Interviewer: What chemical problem does this site pose?

Designer: It is mostly a surface of strands, where hydrophobic side chains lie among charged ones and backbone groups are open to hydrogen bonding. A binder has to cover the greasy parts without stranding polar groups away from water. The target is a TFIIB-type domain-containing protein from a Verrucomicrobiota bacterium, and the binder is a nanobody. All structures and binding outcomes here are computed, not measured.

Interviewer: The target sequence is: MTQIPILTKWKFVVEFEDDETKEVSGTIGQADTLEQCDGLIEYDTQFHSSHGRTVVNAEAAEICGNCDGAGMVSTVNDGRVICEACSGHLGPISTLRFAR

The starting nanobody is: QVQLVESGGGSVQAGGSLRLSCAASGSISSNYIFGWFRQAPGKEREGVAALFRAFDRSYYANSVKGRFTVSLDNAKNTVYLQMNSLKPEDTALYYCAAAEVTDFSPFSPSSYDYWGQGTQVTVSA

The predicted pose of the binder on its target:
Amino acid sequence: MTQIPILTKWKFVVEFEDDETKEVSGTIGQADTLEQCDGLIEYDTQFHSSHGRTVVNAEAAEICGNCDGAGMVSTVNDGRVICEACSGHLGPISTLRFAR
Amino acid sequence: QVQLVESGGGSVQAGGSLRLSCAASGSISSNYIFGWFRQAPGKEREGVAALFRAFDRSYYANSVKGRFTVSLDNAKNTVYLQMNSLKPEDTALYYCAAAEVTDFSPFSPSSYDYWGQGTQVTVSA
């Protein structure tokens, strides 16, 4: 029998500091692959750097695409069952912090 | 659709510790940020700490760095604030807050959609 691979998604956060006020803020995005996340993080880094902000952190997380990291999914009768796609994995499957 | 209930407040002497809990009910996506805010009498509400559900990243106000630790128990949907080396200046009503975000400022109250009722922390000299 061929196992169906876990369908995952990648979410990323780019954190930046306003050059004048030093206030920290950020954005969250997502993509289908880590390579796409890397490209989007680079784009966001360039965008913020050209707008008076300094990127101080970037991080990506691989999340189960079925349960969104909850480990459980809802049934039609308002019940909950273990997410079979990831076997009930809670939170991110993996994380990667980008040097900045 | 998200409810937040804080607990764990109380009175302690300076140098003591408390752990606050914030139980979240409802469906919490991986795009959620959680924040702790506090408000002392006659002062504006200020951000204390924040974290994401999906990322290993936490934010701290300068006044609490090294003393407070925010954490999340994903299985219980419960956010914690461990407060160590407490000072009288930490006396305040502490609020838990949450939002599903794409753009965020971790210490801006306007970034958060859901708020708890607050739990009182009192630190004696």
């Amino acid at each position: 029998m061929t196992q169906i691979p876990i369908l995952t998604k990648w979410k990323f956060v780019v954190e930046f500091e306003d050059d004048e006020t030093k206030e920290v803020s950020g954005t969250i995005g997502q993509a289908d692959t880590l390579e796409q996340c890397d490209g989007l993080i680079e784009y966001d880094t360039q965008f913020h750097s050209s707008h008076g902000r300094t990127v101080v952190n970037a991080e990506a997380a691989e999340i189960c695409g079925n349960c969104d990291g909850a480990g459980m999914v809802s049934t039609v009768n308002d019940g909950r069952v273990i997410c079979e796609a990831c076997s009930g994995h809670l939170g991110p499957i993996s994380t990667l912090r980008f040097a900045r | 659709q998200v409810q937040l209930v804080e607990s764990g407040g109380g009175s302690v002497q300076a140098g003591g510790s408390l752990r606050l809990s914030c139980a979240a009910s409802g469906s919490i996506s991986s795009n959620y940020i959680f924040g702790w805010f506090r408000q002392a009498p006659g002062k504006e509400r200020e951000g204390v700490a924040a974290l994401f559900r999906a990322f290993d990243r936490s934010y701290y106000a300068n006044s609490v760095k090294g003393r407070f630790t925010v954490s999340l128990d994903n299985a219980k949907n419960t956010v914690y604030l461990q407060m160590n080396s407490l000072k009288p200046e930490d006396t305040a009503l502490y609020y838990c807050a949450a939002a599903e975000v794409t753009d965020f400022s971790p210490f801006s109250p306007s970034s958060y959609d859901y708020w708890g009722q607050g739990t009182q922390v009192t630190v004696s000299a």

How do they meet?

Designer: Numbering runs sequentially along each chain, not by an antibody scheme. In the binder's CDR1, S30 hydrogen bonds to target K11 and D68, and N31 to K11. In CDR2, F52 and F55 cover target V13 and I28, while R57 and Y59 engage target E15. In CDR3, T102 and F104 pair their backbones with target I28 and G26.

Interviewer: What does R53E/D56N/S105I do?

Designer: Predicted affinity stays about level. In CDR2, binder positions 53 and 56 lose their hydrogen bonds to target D68 and E59, while I105 in CDR3 settles against target E23. Losses and gains may cancel, and the starting sequence remains the working design.

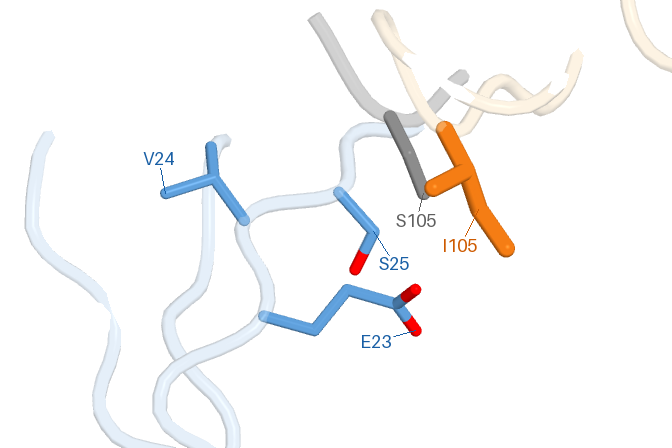
Binder swap S105I near target E23, V24 and S25, with the old side chain gray, the new one orange and target residues blue. Here and below, any dashes link polar atoms that lie close in one sampled model; a bond that most other predictions lack is treated as absent in the text.

Interviewer: And R53K alone?

Designer: The model sees no real difference. Lysine keeps the charge but drops arginine's hydrogen bond to the target D68 backbone, so that bond seems dispensable.

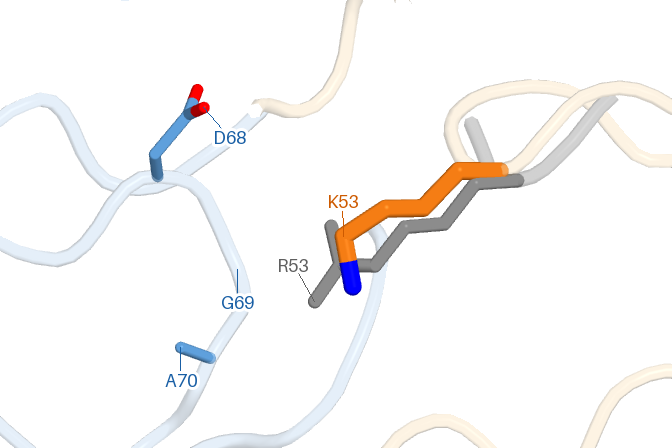
Binder swap R53K beside target D68, G69 and A70.

Interviewer: How about S58T/T102I?

Designer: It comes out even in the prediction. Binder position 58 has no lasting contact either way, and I102 keeps the bond to target I28, which runs between backbones and needs no threonine hydroxyl.

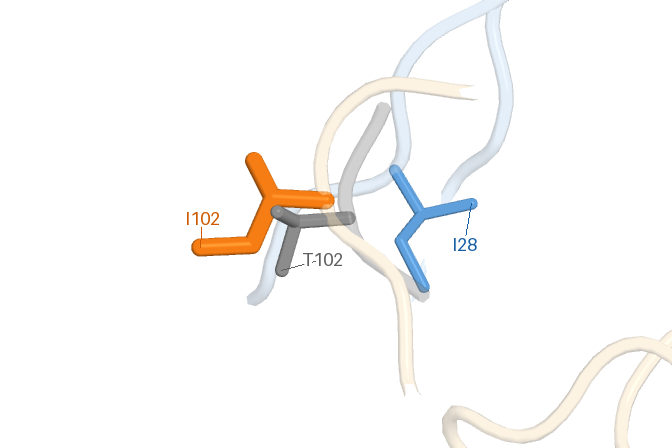
Binder swap T102I beside target I28.

Interviewer: What if T102I stands by itself?

Designer: Predicted affinity is again essentially unchanged. The backbone bond to target I28 persists, and both side chains are beta-branched, a shape that suits strand pairing. The working design keeps threonine.

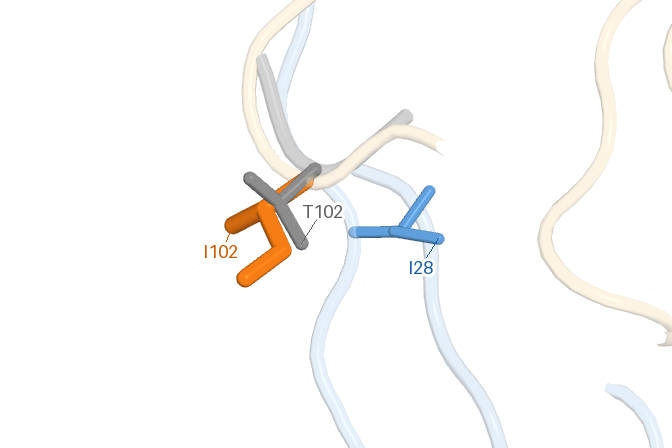
Target I28 with binder swap T102I.

Interviewer: What happens with T102P/D103G in CDR3?

Designer: The modelled interface deteriorates. P102 still bonds to target I28, and G103, like the aspartate, only grazes the target, but binder F104 loses its packing on target S25 and T27. A rigid proline beside a flexible glycine may unsettle the loop.

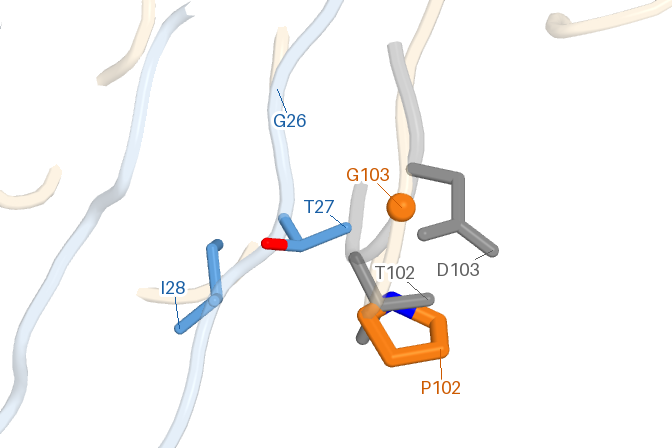
Binder swaps T102P/D103G along target G26, T27 and I28.

Interviewer: And N31D, in CDR1?

Designer: It is about as likely to bind, by the model. The hydrogen bond to target K11 becomes a salt bridge, with added packing on target I28. The cost of pulling water off the charges may offset their attraction.

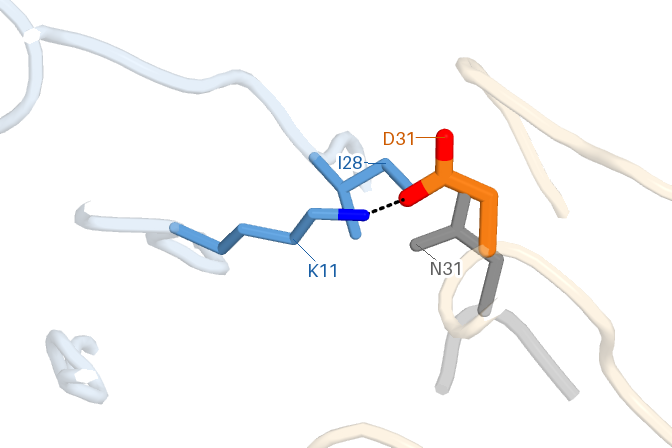
Binder swap N31D near target K11 and I28.

Interviewer: How does D103F fare?

Designer: It ties with the working design in the prediction. The aspartate hardly reaches the target, whereas the ring lies against target F16, S25 and T27. Binder F104 meanwhile loses S25, so some contact is merely redistributed.

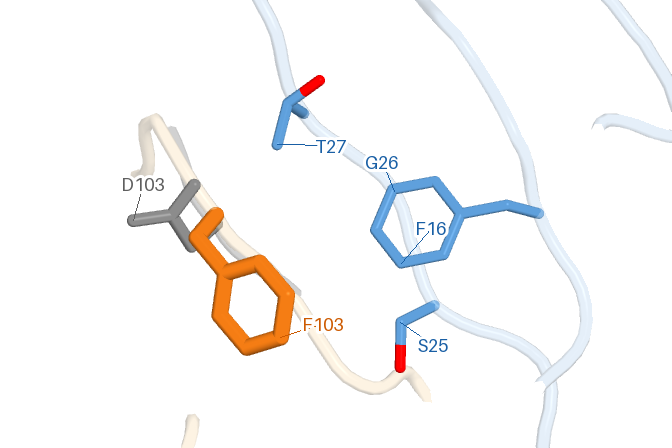
Binder swap D103F among target F16, S25, G26 and T27.

Interviewer: What about N31W/F52Y/F104L?

Designer: That design is predicted to bind more weakly. Binder W31 trades its hydrogen bond to target K11 for broader packing, and Y52 adds a bond to the target G26 backbone. But L104 loses the ring's packing and the backbone pairing, the pose shifts, and binder S30 lets go of target K11 and D68. No single swap can take the blame.

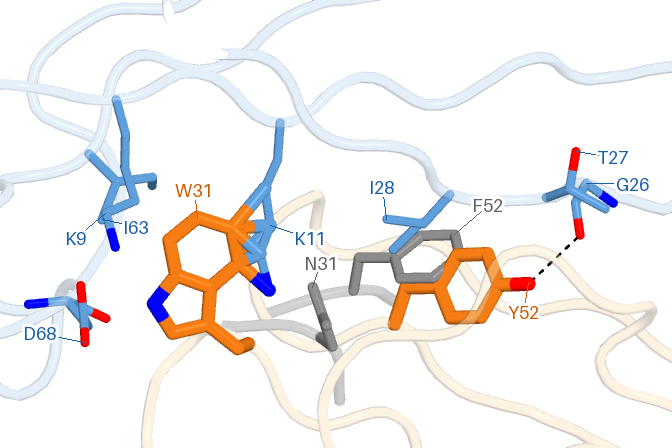
Binder swaps N31W/F52Y with target K9, K11, G26, T27, I28, I63 and D68.

Interviewer: And F55H/F104I?

Designer: Predicted affinity falls. Binder H55 gains hydrogen bonds to the target backbone at K11 and A61 but leaves I28. Binder I104 keeps its bond to target G26 but loses V13, S25 and T27. A polar ring on a greasy patch, the smaller side chain at 104, or both could be responsible.

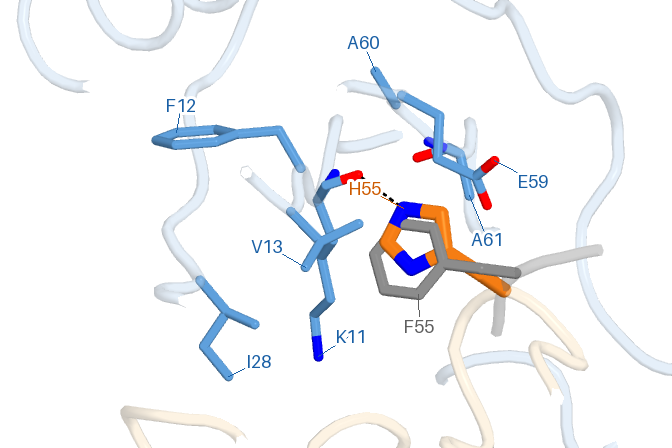
Binder swap F55H among target K11, F12, V13, I28, E59, A60 and A61.

Interviewer: What does A54L do in CDR2?

Designer: It comes out ahead in the prediction and becomes the working design. Alanine only brushes target A61, I63 and P92, while leucine rests against target K11, A61 and P92. The longer side chain probably fills spare hydrophobic space, to which lysine's carbon chain can contribute a wall.

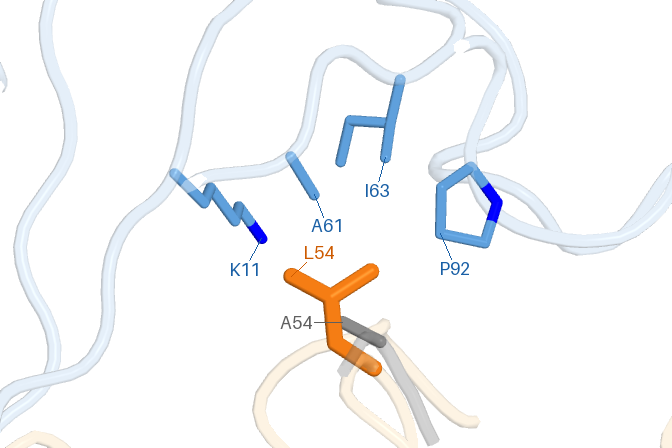
Binder swap A54L among target K11, A61, I63 and P92.

Interviewer: On that background, what of R57Y/Y59N/F104H?

Designer: It is far less likely to bind, by the model. Target E15 loses its salt bridge with binder position 57 and its hydrogen bond with 59, and H104 no longer pairs with target G26. The pose moves and the bonds from binder S30 break, so several supports seem to fail together.

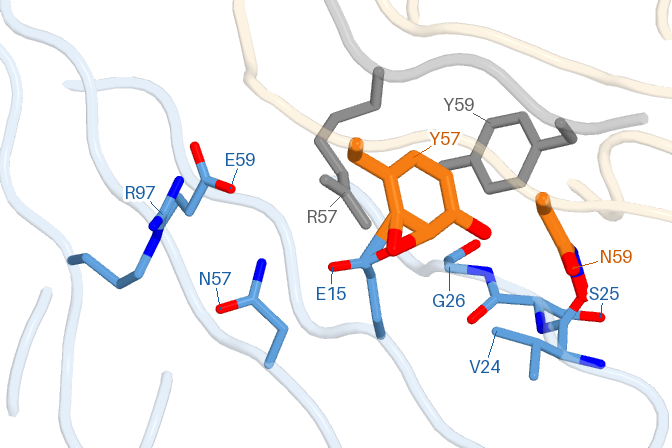
Binder swaps R57Y/Y59N near target E15, V24, N57, E59 and R97.

Interviewer: And just R57K?

Designer: Predicted affinity holds steady, so arginine stays. Lysine keeps the salt bridge to target E15 and adds another to target E59, yet it too sits near the target's positive R97, which may blunt the benefit.

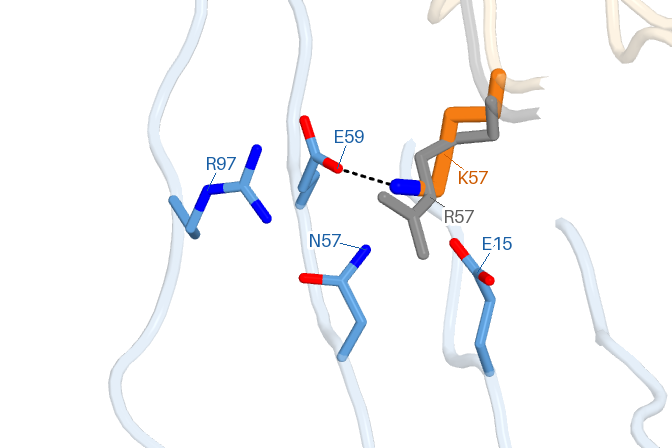
Binder swap R57K among target E15, N57, E59 and R97.

Interviewer: How does S30N/N31I turn out?

Designer: It comes out behind in the prediction. Binder N30 only skims target D68 and I31 finds no stable partner, so their hydrogen bonds to K11 and D68 vanish. Binder Y32 picks up target K11, apparently without making up the loss.

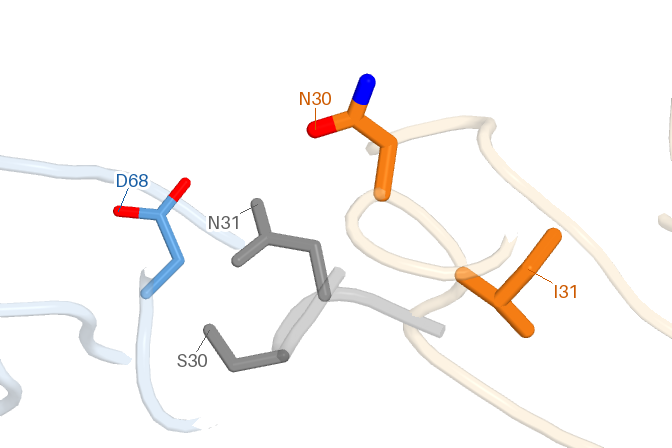
Binder swaps S30N/N31I near target D68, with the old binder laid onto the new pose.

Interviewer: What about R57D/S105T?

Designer: The modelled interface improves, and both swaps join the working design. Binder T105 keeps serine's hydrogen bond to target S25 and adds packing on E23. Binder D57 escapes target R97 but gives up the salt bridge and faces the acidic target E15 and E59. The contacts don't explain why that is tolerated, and neither swap can be credited alone.

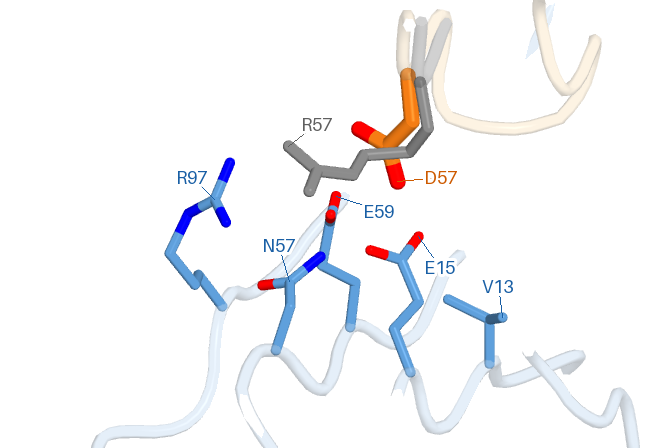
Binder swap R57D among target V13, E15, N57, E59 and R97.

Interviewer: And D103E?

Designer: The prediction hardly moves. Either acid leans on target T27, and the extra length finds nothing new, so aspartate remains.

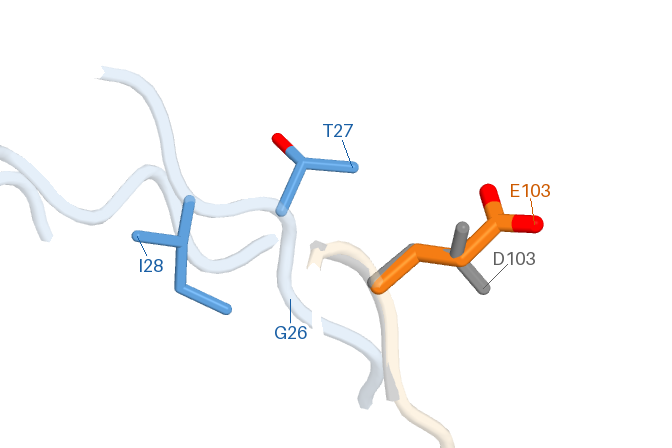
Binder swap D103E along target G26, T27 and I28.

Interviewer: What does F52L/R53K/F55I do to CDR2?

Designer: This design is predicted to bind more tightly, and all three swaps carry forward. Binder L52 keeps target V13 but loses I28, while I55 keeps only target V13 and E59 from the ring's wide footprint. Position 53 goes from marginal contact to no steady one. Smaller side chains might let the loop seat more comfortably, but the contacts offer no clear reason.

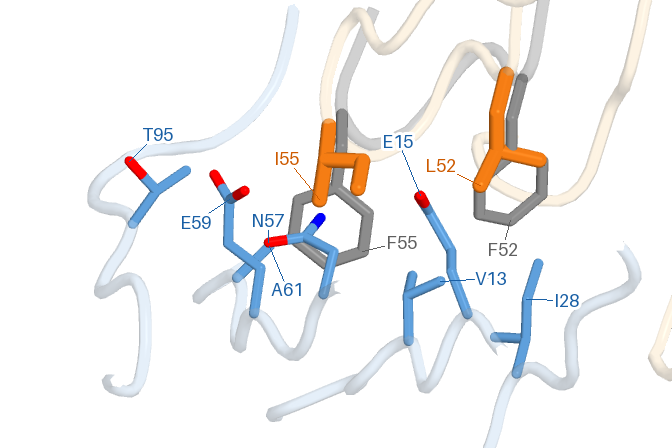
Binder swaps F52L/F55I with target V13, E15, I28, N57, E59, A61 and T95.

Interviewer: What happens with L54A now?

Designer: Predicted affinity falls sharply, so leucine stays. Alanine still touches target K11 but loses the packing on A61 and I63. This lone swap mirrors the earlier gain, which supports the idea that this space needs filling.

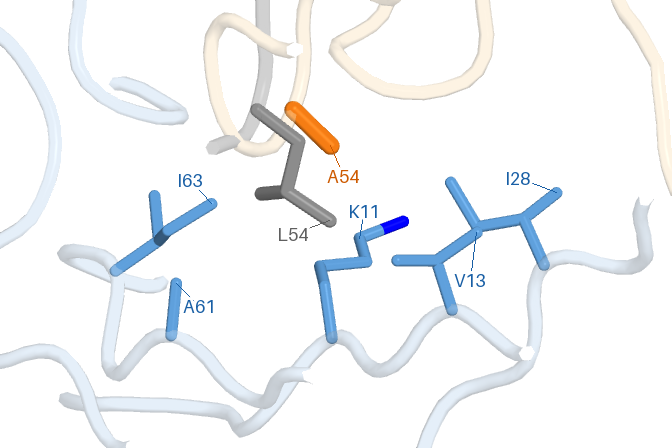
Binder swap L54A among target K11, V13, I28, A61 and I63.

Interviewer: And I55F/F104Y?

Designer: The model rates it about the same, and the working design stands. Binder F55 regains its broad footprint, and Y104 keeps the backbone pairing while adding a hydrogen bond to target E15. However, binder L52, L54 and Y59 lose packing on target V13, A61 and V24 respectively, so the larger rings may gain at their neighbours' expense.

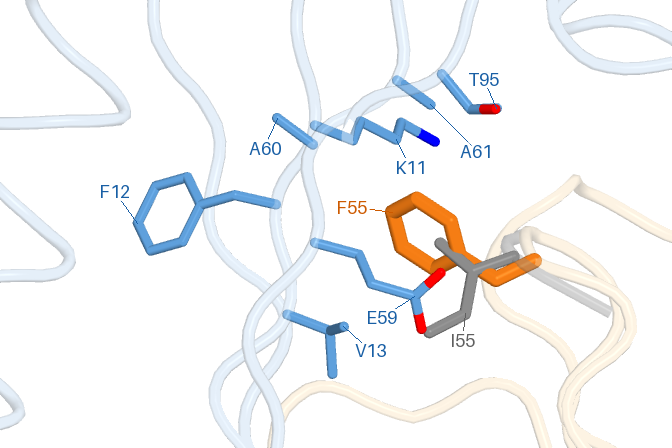
Binder swap I55F among target K11, F12, V13, E59, A60, A61 and T95.

Interviewer: Which design is best overall?

Designer: The one carrying F52L/R53K/A54L/F55I/R57D/S105T. It comes out far ahead of the start in the prediction, with a confidently modelled interface.

Its sequence is: QVQLVESGGGSVQAGGSLRLSCAASGSISSNYIFGWFRQAPGKEREGVAALLKLIDDSYYANSVKGRFTVSLDNAKNTVYLQMNSLKPEDTALYYCAAAEVTDFTPFSPSSYDYWGQGTQVTVSA

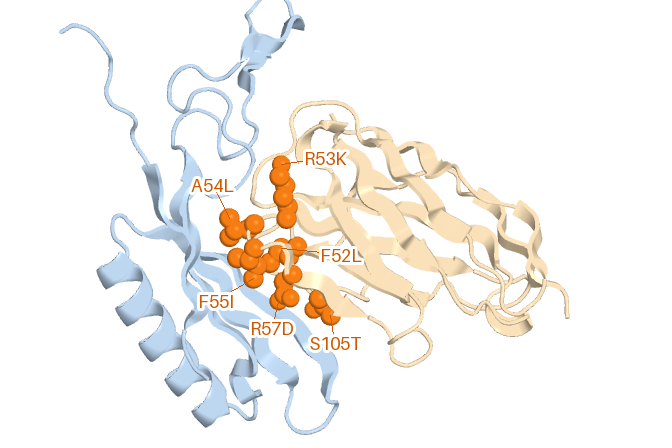
The whole final complex, with the target pale blue, the binder pale orange and side chains that differ from the start as orange spheres.

Interviewer: So what does this target want from a binder?

Designer: Most clearly, the predictions favor leucine over alanine at binder position 54, a hydrophobic side chain long enough to reach target K11, A61 and I63. Beside it, they favor nonpolar residues at 52 and 55 over target V13, and these need not be aromatic.

Around that core, they favor small polar residues at binder 30 and 31 for target K11 and D68, and tyrosine at 59 for target E15. CDR3 pairs its backbone with target G26 and I28, with phenylalanine or tyrosine at 104, while threonine at 105 reaches target E23 and S25. These preferences rest mostly on combined swaps, so they are less certain.

Extra salt bridges or a larger side chain at binder 103 bring no evident predicted gain. The changes to avoid are shrinking 54, stripping the CDR1 hydrogen bonds, and combinations that put proline and glycine at 102 and 103, or leucine, isoleucine or histidine at 104.